Our target is ThiF, a bacterial protein of thiamine biosynthesis. The site we are looking at combines strands bearing exposed hydrophobic side chains with an acidic loop near the start of the chain.

Here is the target: MMDGFDLNSALVCEGIIGDGCGGGRVFFVEDETLKTFDPLTKSSTLLLEGIVDALSVSKKACIITISTKSQEIKYDLSLLQQI

And here is our starting binder, a nanobody: EVQLLESGGGLVQAGDSLRLSCAASGRTSSLKSVGWFRQAPGKEREFVAAIIFIGGLTYYADSVKGRFTISRDNAKNTVYLQMNSLKPEDTAIYYCAADAKSLFSLVEGEEPPDYWGQGTQVTVSS

Predicted complex (target, then binder):
């Protein structure tokens, strides 16, 4: 009955503690927006809007990479801006 | 529209284990998370645990961390709360809750959940 439980996990990634920025945080795309959730404060922060047709999100060190149908978007967590 | 039905509550002794179930039915494809809240007499309802359906991420209140485990079964229409090492202060009505608005709203606690069950009583005697 609950056929909606299997949302696409490619749109969520966790930051590895000790790998640059954002360790222990969750990075995800929801409502065309890149957000981060901090389990310690139990709050989310908007990082970047306007992400149409996102397919995946990943993180390495301080860089978030979002693949979309049309492009690849990079966001720098240390600068808090798209690069 | 989603309906949530809790089961598995009861009277147990301190140190015992108990497993609660939350069966969801209806338009469940829109759900992003399911969790458990509890309300003891004279207290406000408080967050216990949540499971985020994308990635299987789980979150717990500090008071239950290490003792309670939230999970879902392979059928994917039921969420469980395994409660180990129960204490008298765990005595409460336990409510299943579900959210379709955002992945983390149940954990953030800024807005009420979209759906609630009717609750199941857990009583832990000393």
């Amino acid at each position: 009955m609950m056929d909606g439980f299997d949302l696409n996990s490619a749109l969520v990634c966790e930051g590895i503690i000790g790998d640059g920025c954002g360790g222990g945080r969750v990075f995800f795309v929801e409502d065309e927006t890149l957000k981060t959730f901090d389990p310690l404060t139990k709050s989310s922060t908007l990082l970047l809007e306007g992400i149409v047709d996102a397919l995946s999100v990943s993180k390495k060190a301080c860089i978030i990479t979002i693949s979309t149908k049309s492009q690849e978007i990079k966001y720098d967590l240390s600068l808090l801006q798209q690069i | 529209e989603v309906q949530l039905l809790e089961s598995g509550g009861g009277l147990v002794q301190a140190g015992d284990s108990l497993r609660l179930s939350c069966a969801a039915s209806g338009r469940t494809s829109s759900l992003k998370s399911v969790g458990w809240f509890r309300q003891a007499p004279g207290k406000e309802r408080e967050f216990v645990a949540a499971i985020i359906f994308i990635g299987g991420l789980t979150y717990y209140a500090d008071s239950v961390k290490g003792r309670f485990t939230i999970s879902r079964d392979n059928a994917k229409n039921t969420v469980y709360l395994q409660m180990n090492s129960l204490k008298p202060e765990d005595t409460a009505i336990y409510y299943c809750a579900a959210d379709a608005k955002s992945l983390f709203s149940l954990v953030e606690g800024e807005e009420p959940p979209d759906y609630w069950g009717q609750g199941t009583q857990v009583t832990v005697s000393s």

We number residues sequentially along each chain, with no antibody scheme. Every structure and every shift in binding here is computed, and nothing is measured in the lab.

At the outset, the binder's CDR3 lies across the strands, around the target's Val26, Phe28 and Phe37. CDR2 spans strands and loop, while CDR1 and the framework add salt bridges. Each round modifies the best design so far, which we call the parent sequence.

We begin with E108N in CDR3, which is predicted to weaken binding. Glu108 rests against the target's Phe37 and hydrogen-bonds to the backbone and side chain of its Ser44. The shorter asparagine only grazes the target's Lys42 and Ser44, so it probably lacks the reach to hold this spot.

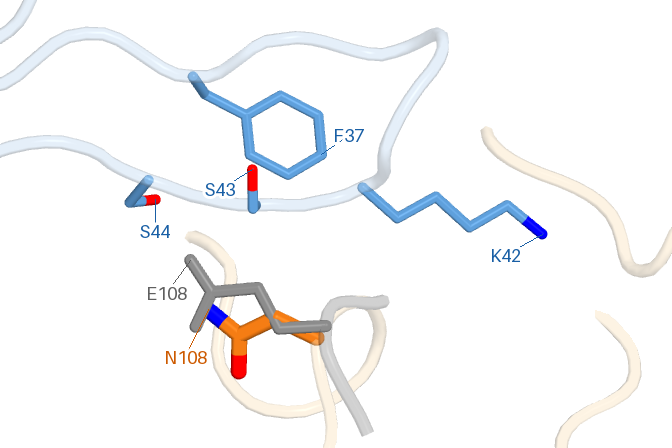
E108N, with the old side chain in gray, the new one in orange, and the target's Phe37, Lys42 and Ser44 in blue. Each close-up shows one of several predicted models, with close polar atoms joined by dashes; the description keeps to bonds found in a majority of the models.

Judged against the parent sequence, L103W/E108Y gives greatly diminished predicted binding. Leu103 normally sits on the target's Phe28 and makes a backbone hydrogen bond to its Glu30. With both bulky aromatics in CDR3, the binder cannot be placed reliably. Crowding is plausible, but we cannot blame either change alone.

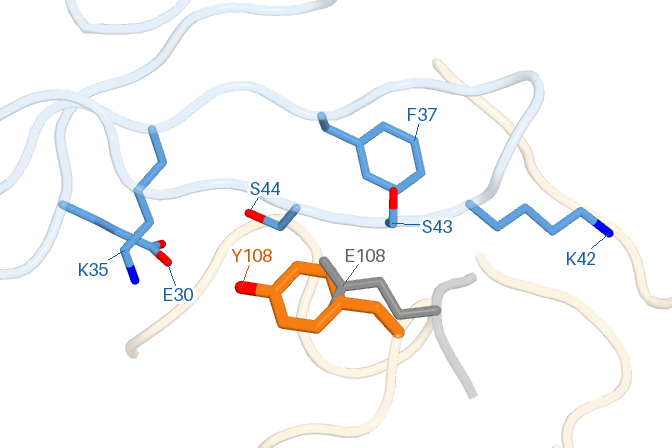
E108Y beside the target's Phe37, Lys42 and Ser44.

In the V107L variant, the modelled bond with the target is stronger than in the parent sequence. Valine and leucine both touch the target's Phe37 and Lys42, so the extra carbon may simply fill the space better. Farther away, the binder's Ala24 meets the target's Phe5, and CDR1 gains backbone hydrogen bonds to the target's Asp3. We carry Leu107 forward.

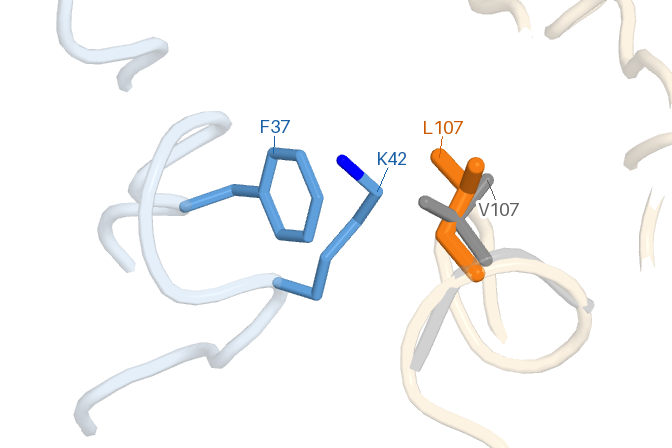
V107L with the target's Phe37 and Lys42.

Under P113A, we expect the interface to become much weaker. Neither residue at this CDR3 position keeps contact with the target, so direct contacts offer no explanation. Proline restricts the backbone and may help shape the loop. Elsewhere, CDR1 loses hydrogen bonds to the target's Asp3 and Gly4.

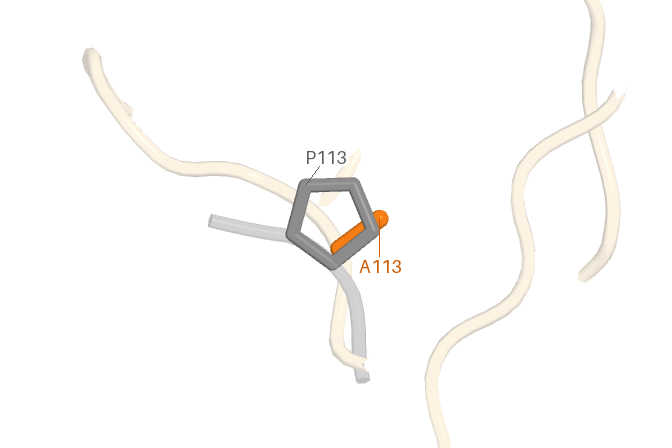
P113A, with no target residue near enough to draw.

Next, F104W/E108H sharply weakens predicted binding. Phe104 lies among the target's Val26, Phe28 and Phe37, and Glu108 holds its Ser44. The variant has no dependable bound arrangement. Tryptophan may be too large for that hydrophobic patch, although the histidine could also be responsible.

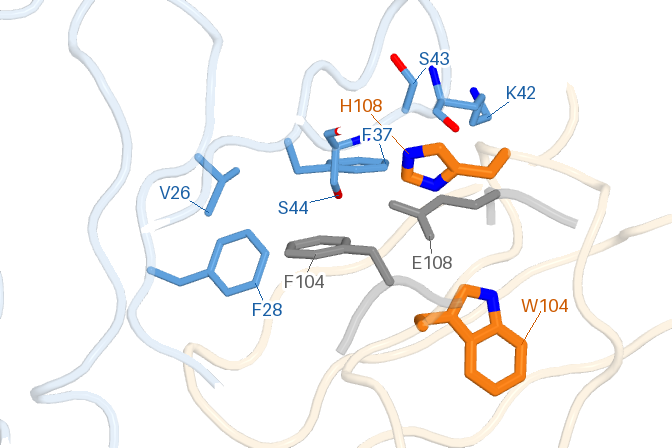
F104W/E108H laid onto the parent's pose, with the target's Val26, Phe28, Phe37 and Ser44.

Compared with the parent sequence, L57I/F104W brings far poorer computed binding. Leu57, in CDR2, ordinarily leans on the target's Glu14 and Val26, and isoleucine moves the branch point closer to the backbone. Again the placement is uncertain. The recurring tryptophan is suspicious, but neither round isolates it.

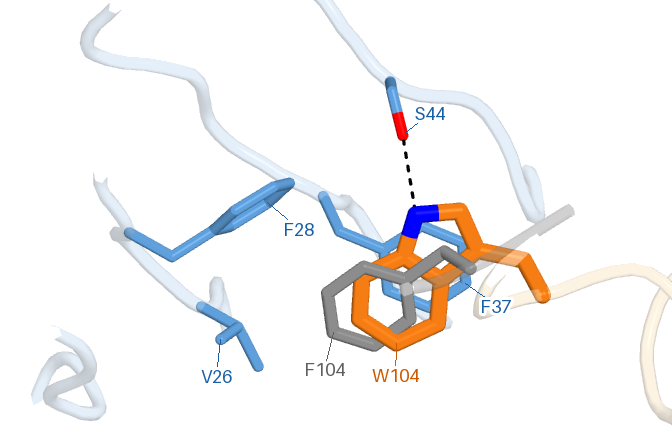
F104W among the target's Val26, Phe28 and Phe37.

In the L103I/L107R variant, the predicted association is far weaker than the parent's. These leucines cover the target's Phe28 and its Phe37 and Lys42, respectively, and we get no trustworthy structure for their replacements. Arginine could bring positive charge too near that lysine, though the isoleucine may contribute.

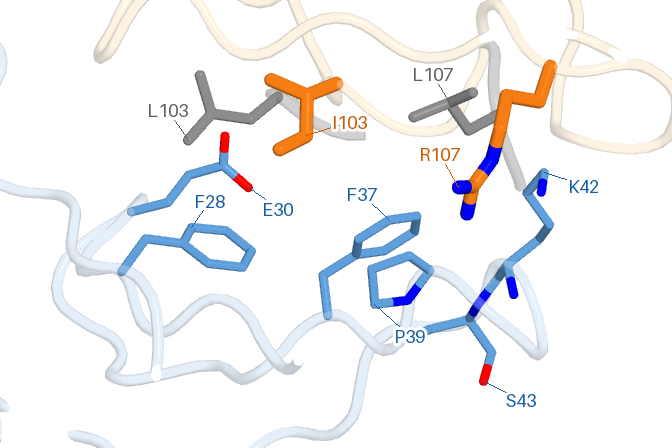
L103I/L107R laid onto the parent's pose, with the target's Phe28, Glu30, Phe37 and Lys42.

With L57F/F104V, the modelled interface becomes much weaker. Phe57 keeps the target's Val26 and trades its Glu14 for its Phe37 and Pro39. Meanwhile, Val104 reaches only the target's Phe37, letting go of Val26 and Phe28. Apparently a ring supplied from CDR2 does not substitute for the one removed from CDR3.

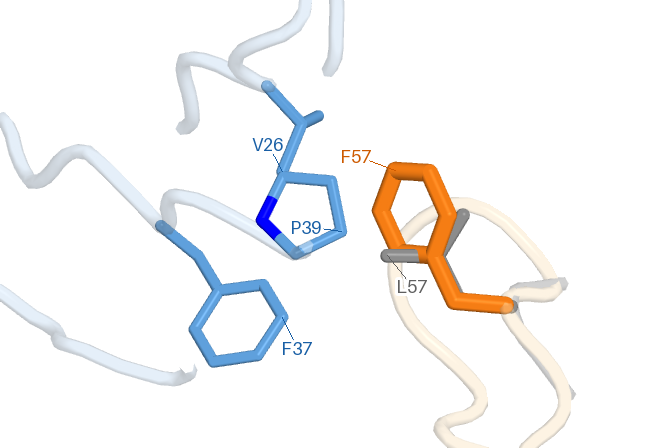
L57F, with the old binder laid onto the new pose, beside the target's Val26, Phe37 and Pro39.

Y59G, also in CDR2, is predicted to weaken binding severely. Tyr59 lies against the target's Phe37 and Pro39, whereas glycine makes no lasting contact. Aromatic rings pair well with both phenylalanine and proline, so the lost surface is a likely cause, perhaps along with a more flexible backbone.

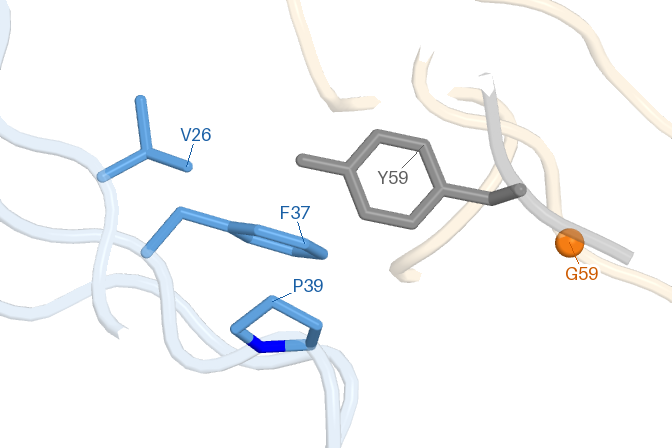
Y59G near the target's Val26, Phe37 and Pro39.

Set against the parent sequence, E108Q confers diminished binding in the prediction. Glutamine touches the target's Phe37 and still hydrogen-bonds to the side chain of its Ser44, but loses the bond to that serine's backbone. Since the length is nearly unchanged, the amide may be a poorer partner here than the carboxylate.

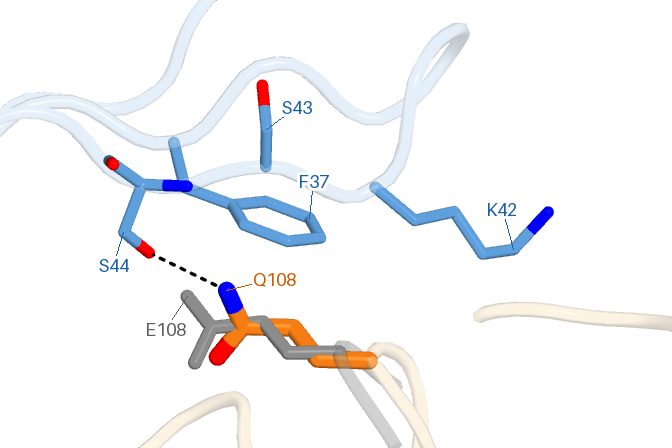
E108Q with the target's Phe37, Lys42 and Ser44.

In the L107Y variant, computed binding is much weaker than in the parent sequence. Tyrosine meets the same target residues as leucine, Phe37 and Lys42, so the local partners don't explain it. CDR1 loses backbone hydrogen bonds to the target's Asp3, however, suggesting that the larger ring alters how the binder sits.

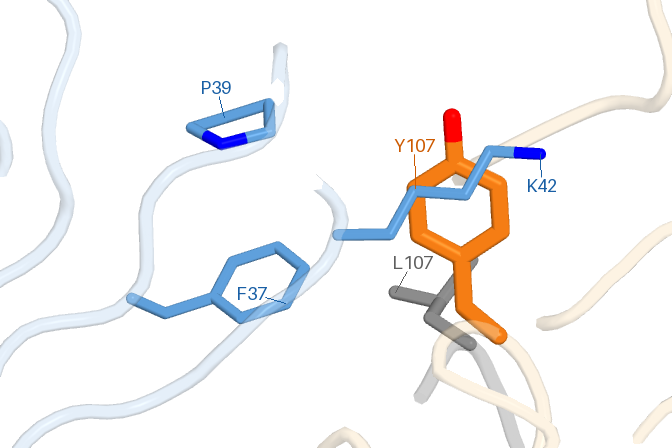
L107Y beside the target's Phe37, Pro39 and Lys42.

Under L57E, the interface is expected to become far weaker. Where leucine nestled against the target's Glu14 and Val26, we now have a negative charge close to that same Glu14. The binder shifts and gives up contacts with the acidic loop. Repulsion between the carboxylates is the natural reading.

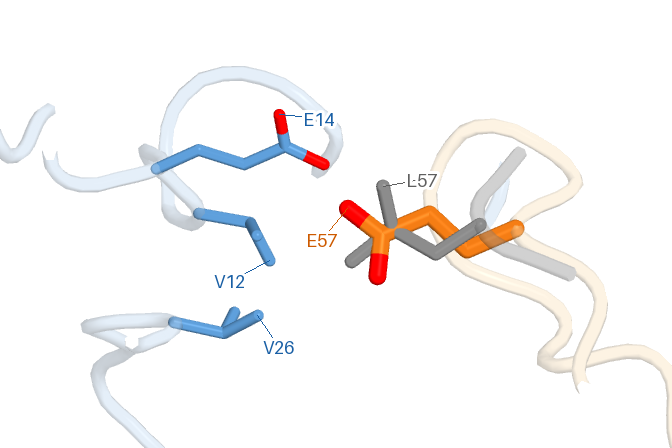
L57E with the target's Val12, Glu14 and Val26.

Back in CDR3, E108D weakens predicted binding. Aspartate keeps the charge and the hydrogen bond to the side chain of the target's Ser44, but loses the bond to its backbone. Charge alone seems insufficient when the side chain is a carbon shorter.

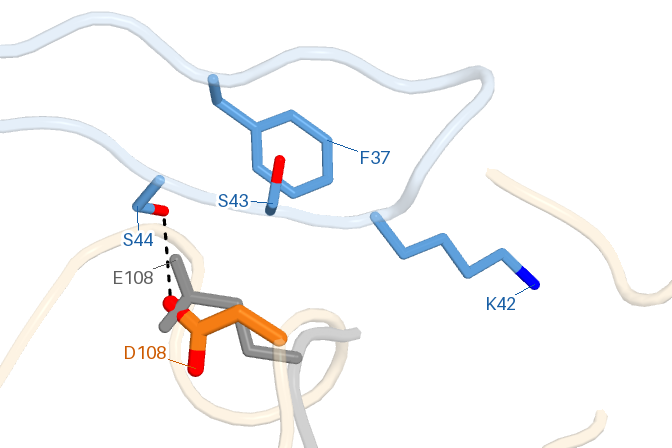
E108D near the target's Phe37, Ser43 and Ser44.

Relative to the parent sequence, K32Y/E108V gives greatly reduced modelled binding. Lys32, in CDR1, forms a salt bridge with the target's Glu30, while tyrosine finds no steady partner. Val108 exchanges hydrogen bonding to the target's Ser44 for contact with its Phe37 and Ser43, and the whole binder moves. The lost salt bridge may matter, but we cannot separate the changes.

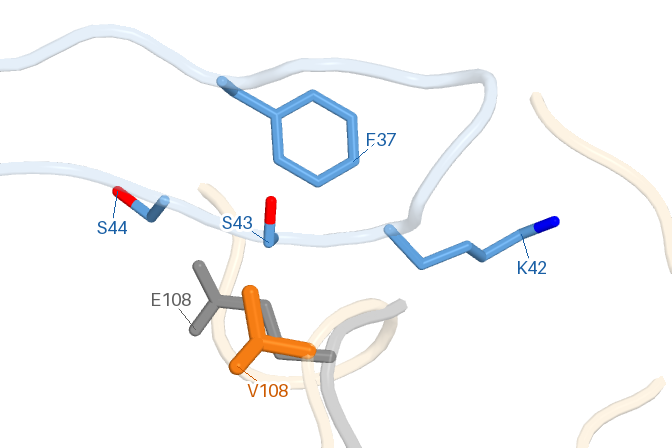
E108V beside the target's Phe37, Ser43 and Ser44.

In the V34I/L103A variant, the predicted bond with the target is stronger than the parent's. Val34, in CDR1, has no steady contact, but the longer isoleucine reaches the target's Phe5. Ala103 gives up the target's Phe28 while keeping the backbone hydrogen bond to its Glu30. The binder's Phe53 also picks up the target's Leu7. Better packing around the loop may be the reason, though the credit belongs to the pair, and we carry both forward.

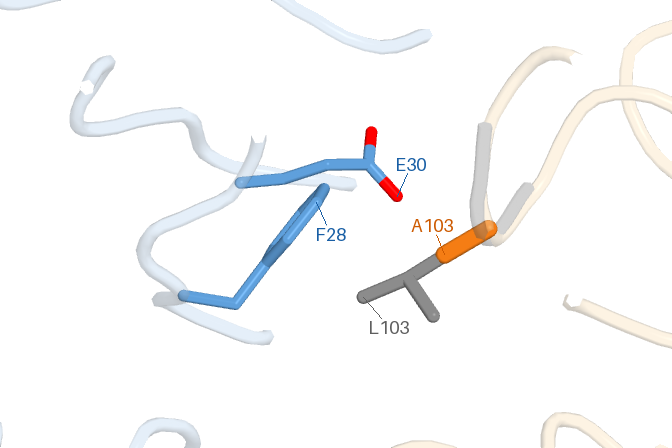
L103A with the target's Phe28 and Glu30.

Under I54R, the computed interface becomes stronger. In the parent sequence, Ile54 of CDR2 touches the target's Leu11 and Val12. Arginine instead lies along the target's Asp6 and Asn8 and forms a salt bridge with that aspartate. A long, positive side chain plausibly suits this acidic loop. The binder's Ser102 also gains a hydrogen bond to the target's Glu30, and Arg54 joins the parent sequence.

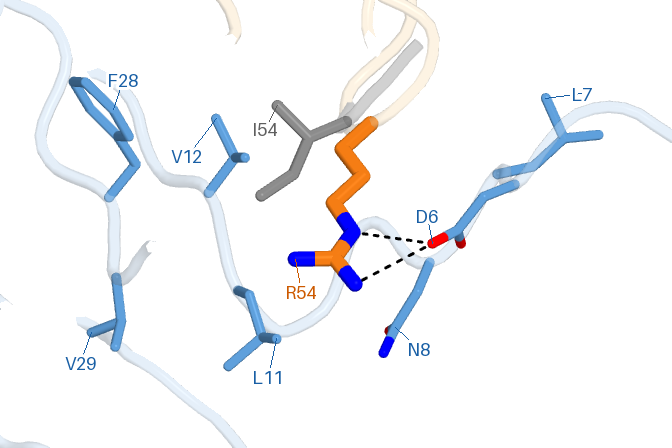
I54R among the target's Asp6, Asn8, Leu11 and Val12.

L107Q in the binder is predicted to weaken binding greatly. Leucine covers the target's Phe37 and Lys42, and with glutamine no convincing complex emerges. The side chains are broadly similar in size, which suggests that this spot needs a nonpolar surface.

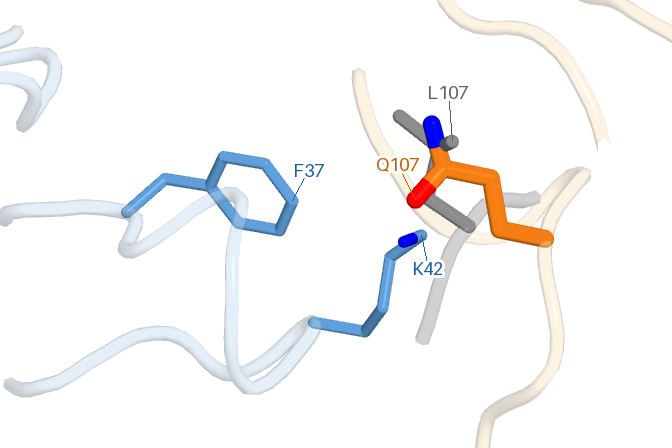
L107Q laid onto the parent's pose, beside the target's Phe37 and Lys42.

Judged against the parent sequence, E108I makes essentially no difference to predicted binding. Isoleucine drops the hydrogen bonds to the target's Ser44 and rests on its Phe37. So those bonds appear dispensable, at least in this parent, perhaps because hydrophobic contact compensates. We keep Glu108.

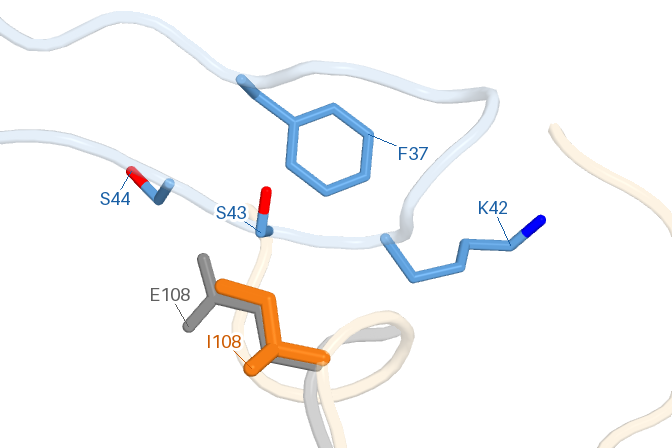
E108I with the target's Phe37, Lys42 and Ser44.

In the F104Y variant, modelled binding is far weaker than in the parent sequence. We add only a hydroxyl to the ring that sits among the target's Val26, Phe28 and Phe37, yet the binder can no longer be positioned with confidence. That patch probably has neither room nor a partner for a polar group.

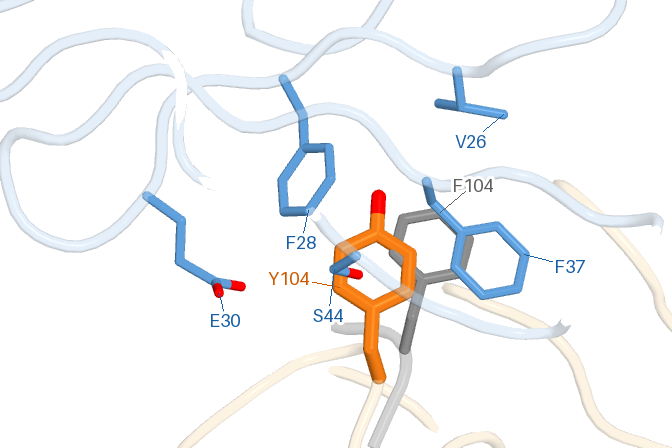
F104Y laid onto the parent's pose, with the target's Val26, Phe28 and Phe37.

Our best design, then, carries V34I/I54R/L103A/V107L. It is predicted to bind far better than the starting nanobody, and its interface is modelled with confidence.

Here is its sequence: EVQLLESGGGLVQAGDSLRLSCAASGRTSSLKSIGWFRQAPGKEREFVAAIIFRGGLTYYADSVKGRFTISRDNAKNTVYLQMNSLKPEDTAIYYCAADAKSAFSLLEGEEPPDYWGQGTQVTVSS

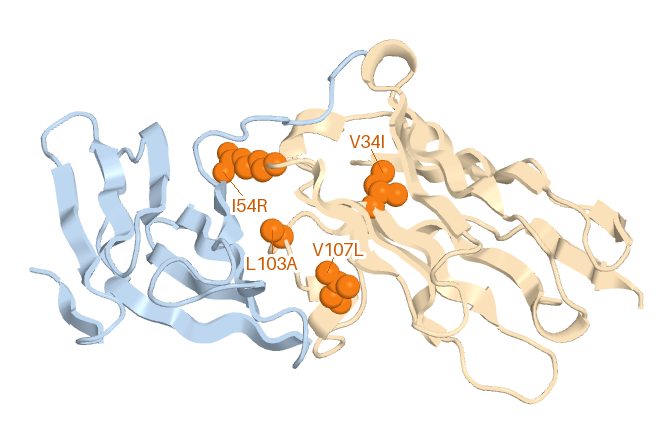
The final complex, with the target in pale blue, the binder in pale orange, and side chains that differ from the start as orange spheres.

So what does this target want from a binder? On the strands, the predictions favor closely fitted hydrophobic cover. That means phenylalanine at binder position 104 over the target's Val26, Phe28 and Phe37, leucine at 107 against its Phe37 and Lys42, tyrosine at 59 beside its Pro39, and leucine at 57 next to its Glu14.

At the acidic loop, they favor arginine at binder position 54, facing the target's Asp6, and isoleucine at 34 on its Phe5, the latter tested only together with alanine at 103. The favored design also keeps Lys32 paired with the target's Glu30, and Pro113 in CDR3 despite its lack of contact. Binder position 108 does about equally well with glutamate or isoleucine, and less well with asparagine, glutamine or aspartate.

Above all, the predictions steer us away from a negative charge at binder position 57, from stripping the side chain at 59, from a polar or bulky residue at 107, and from even an added hydroxyl on Phe104.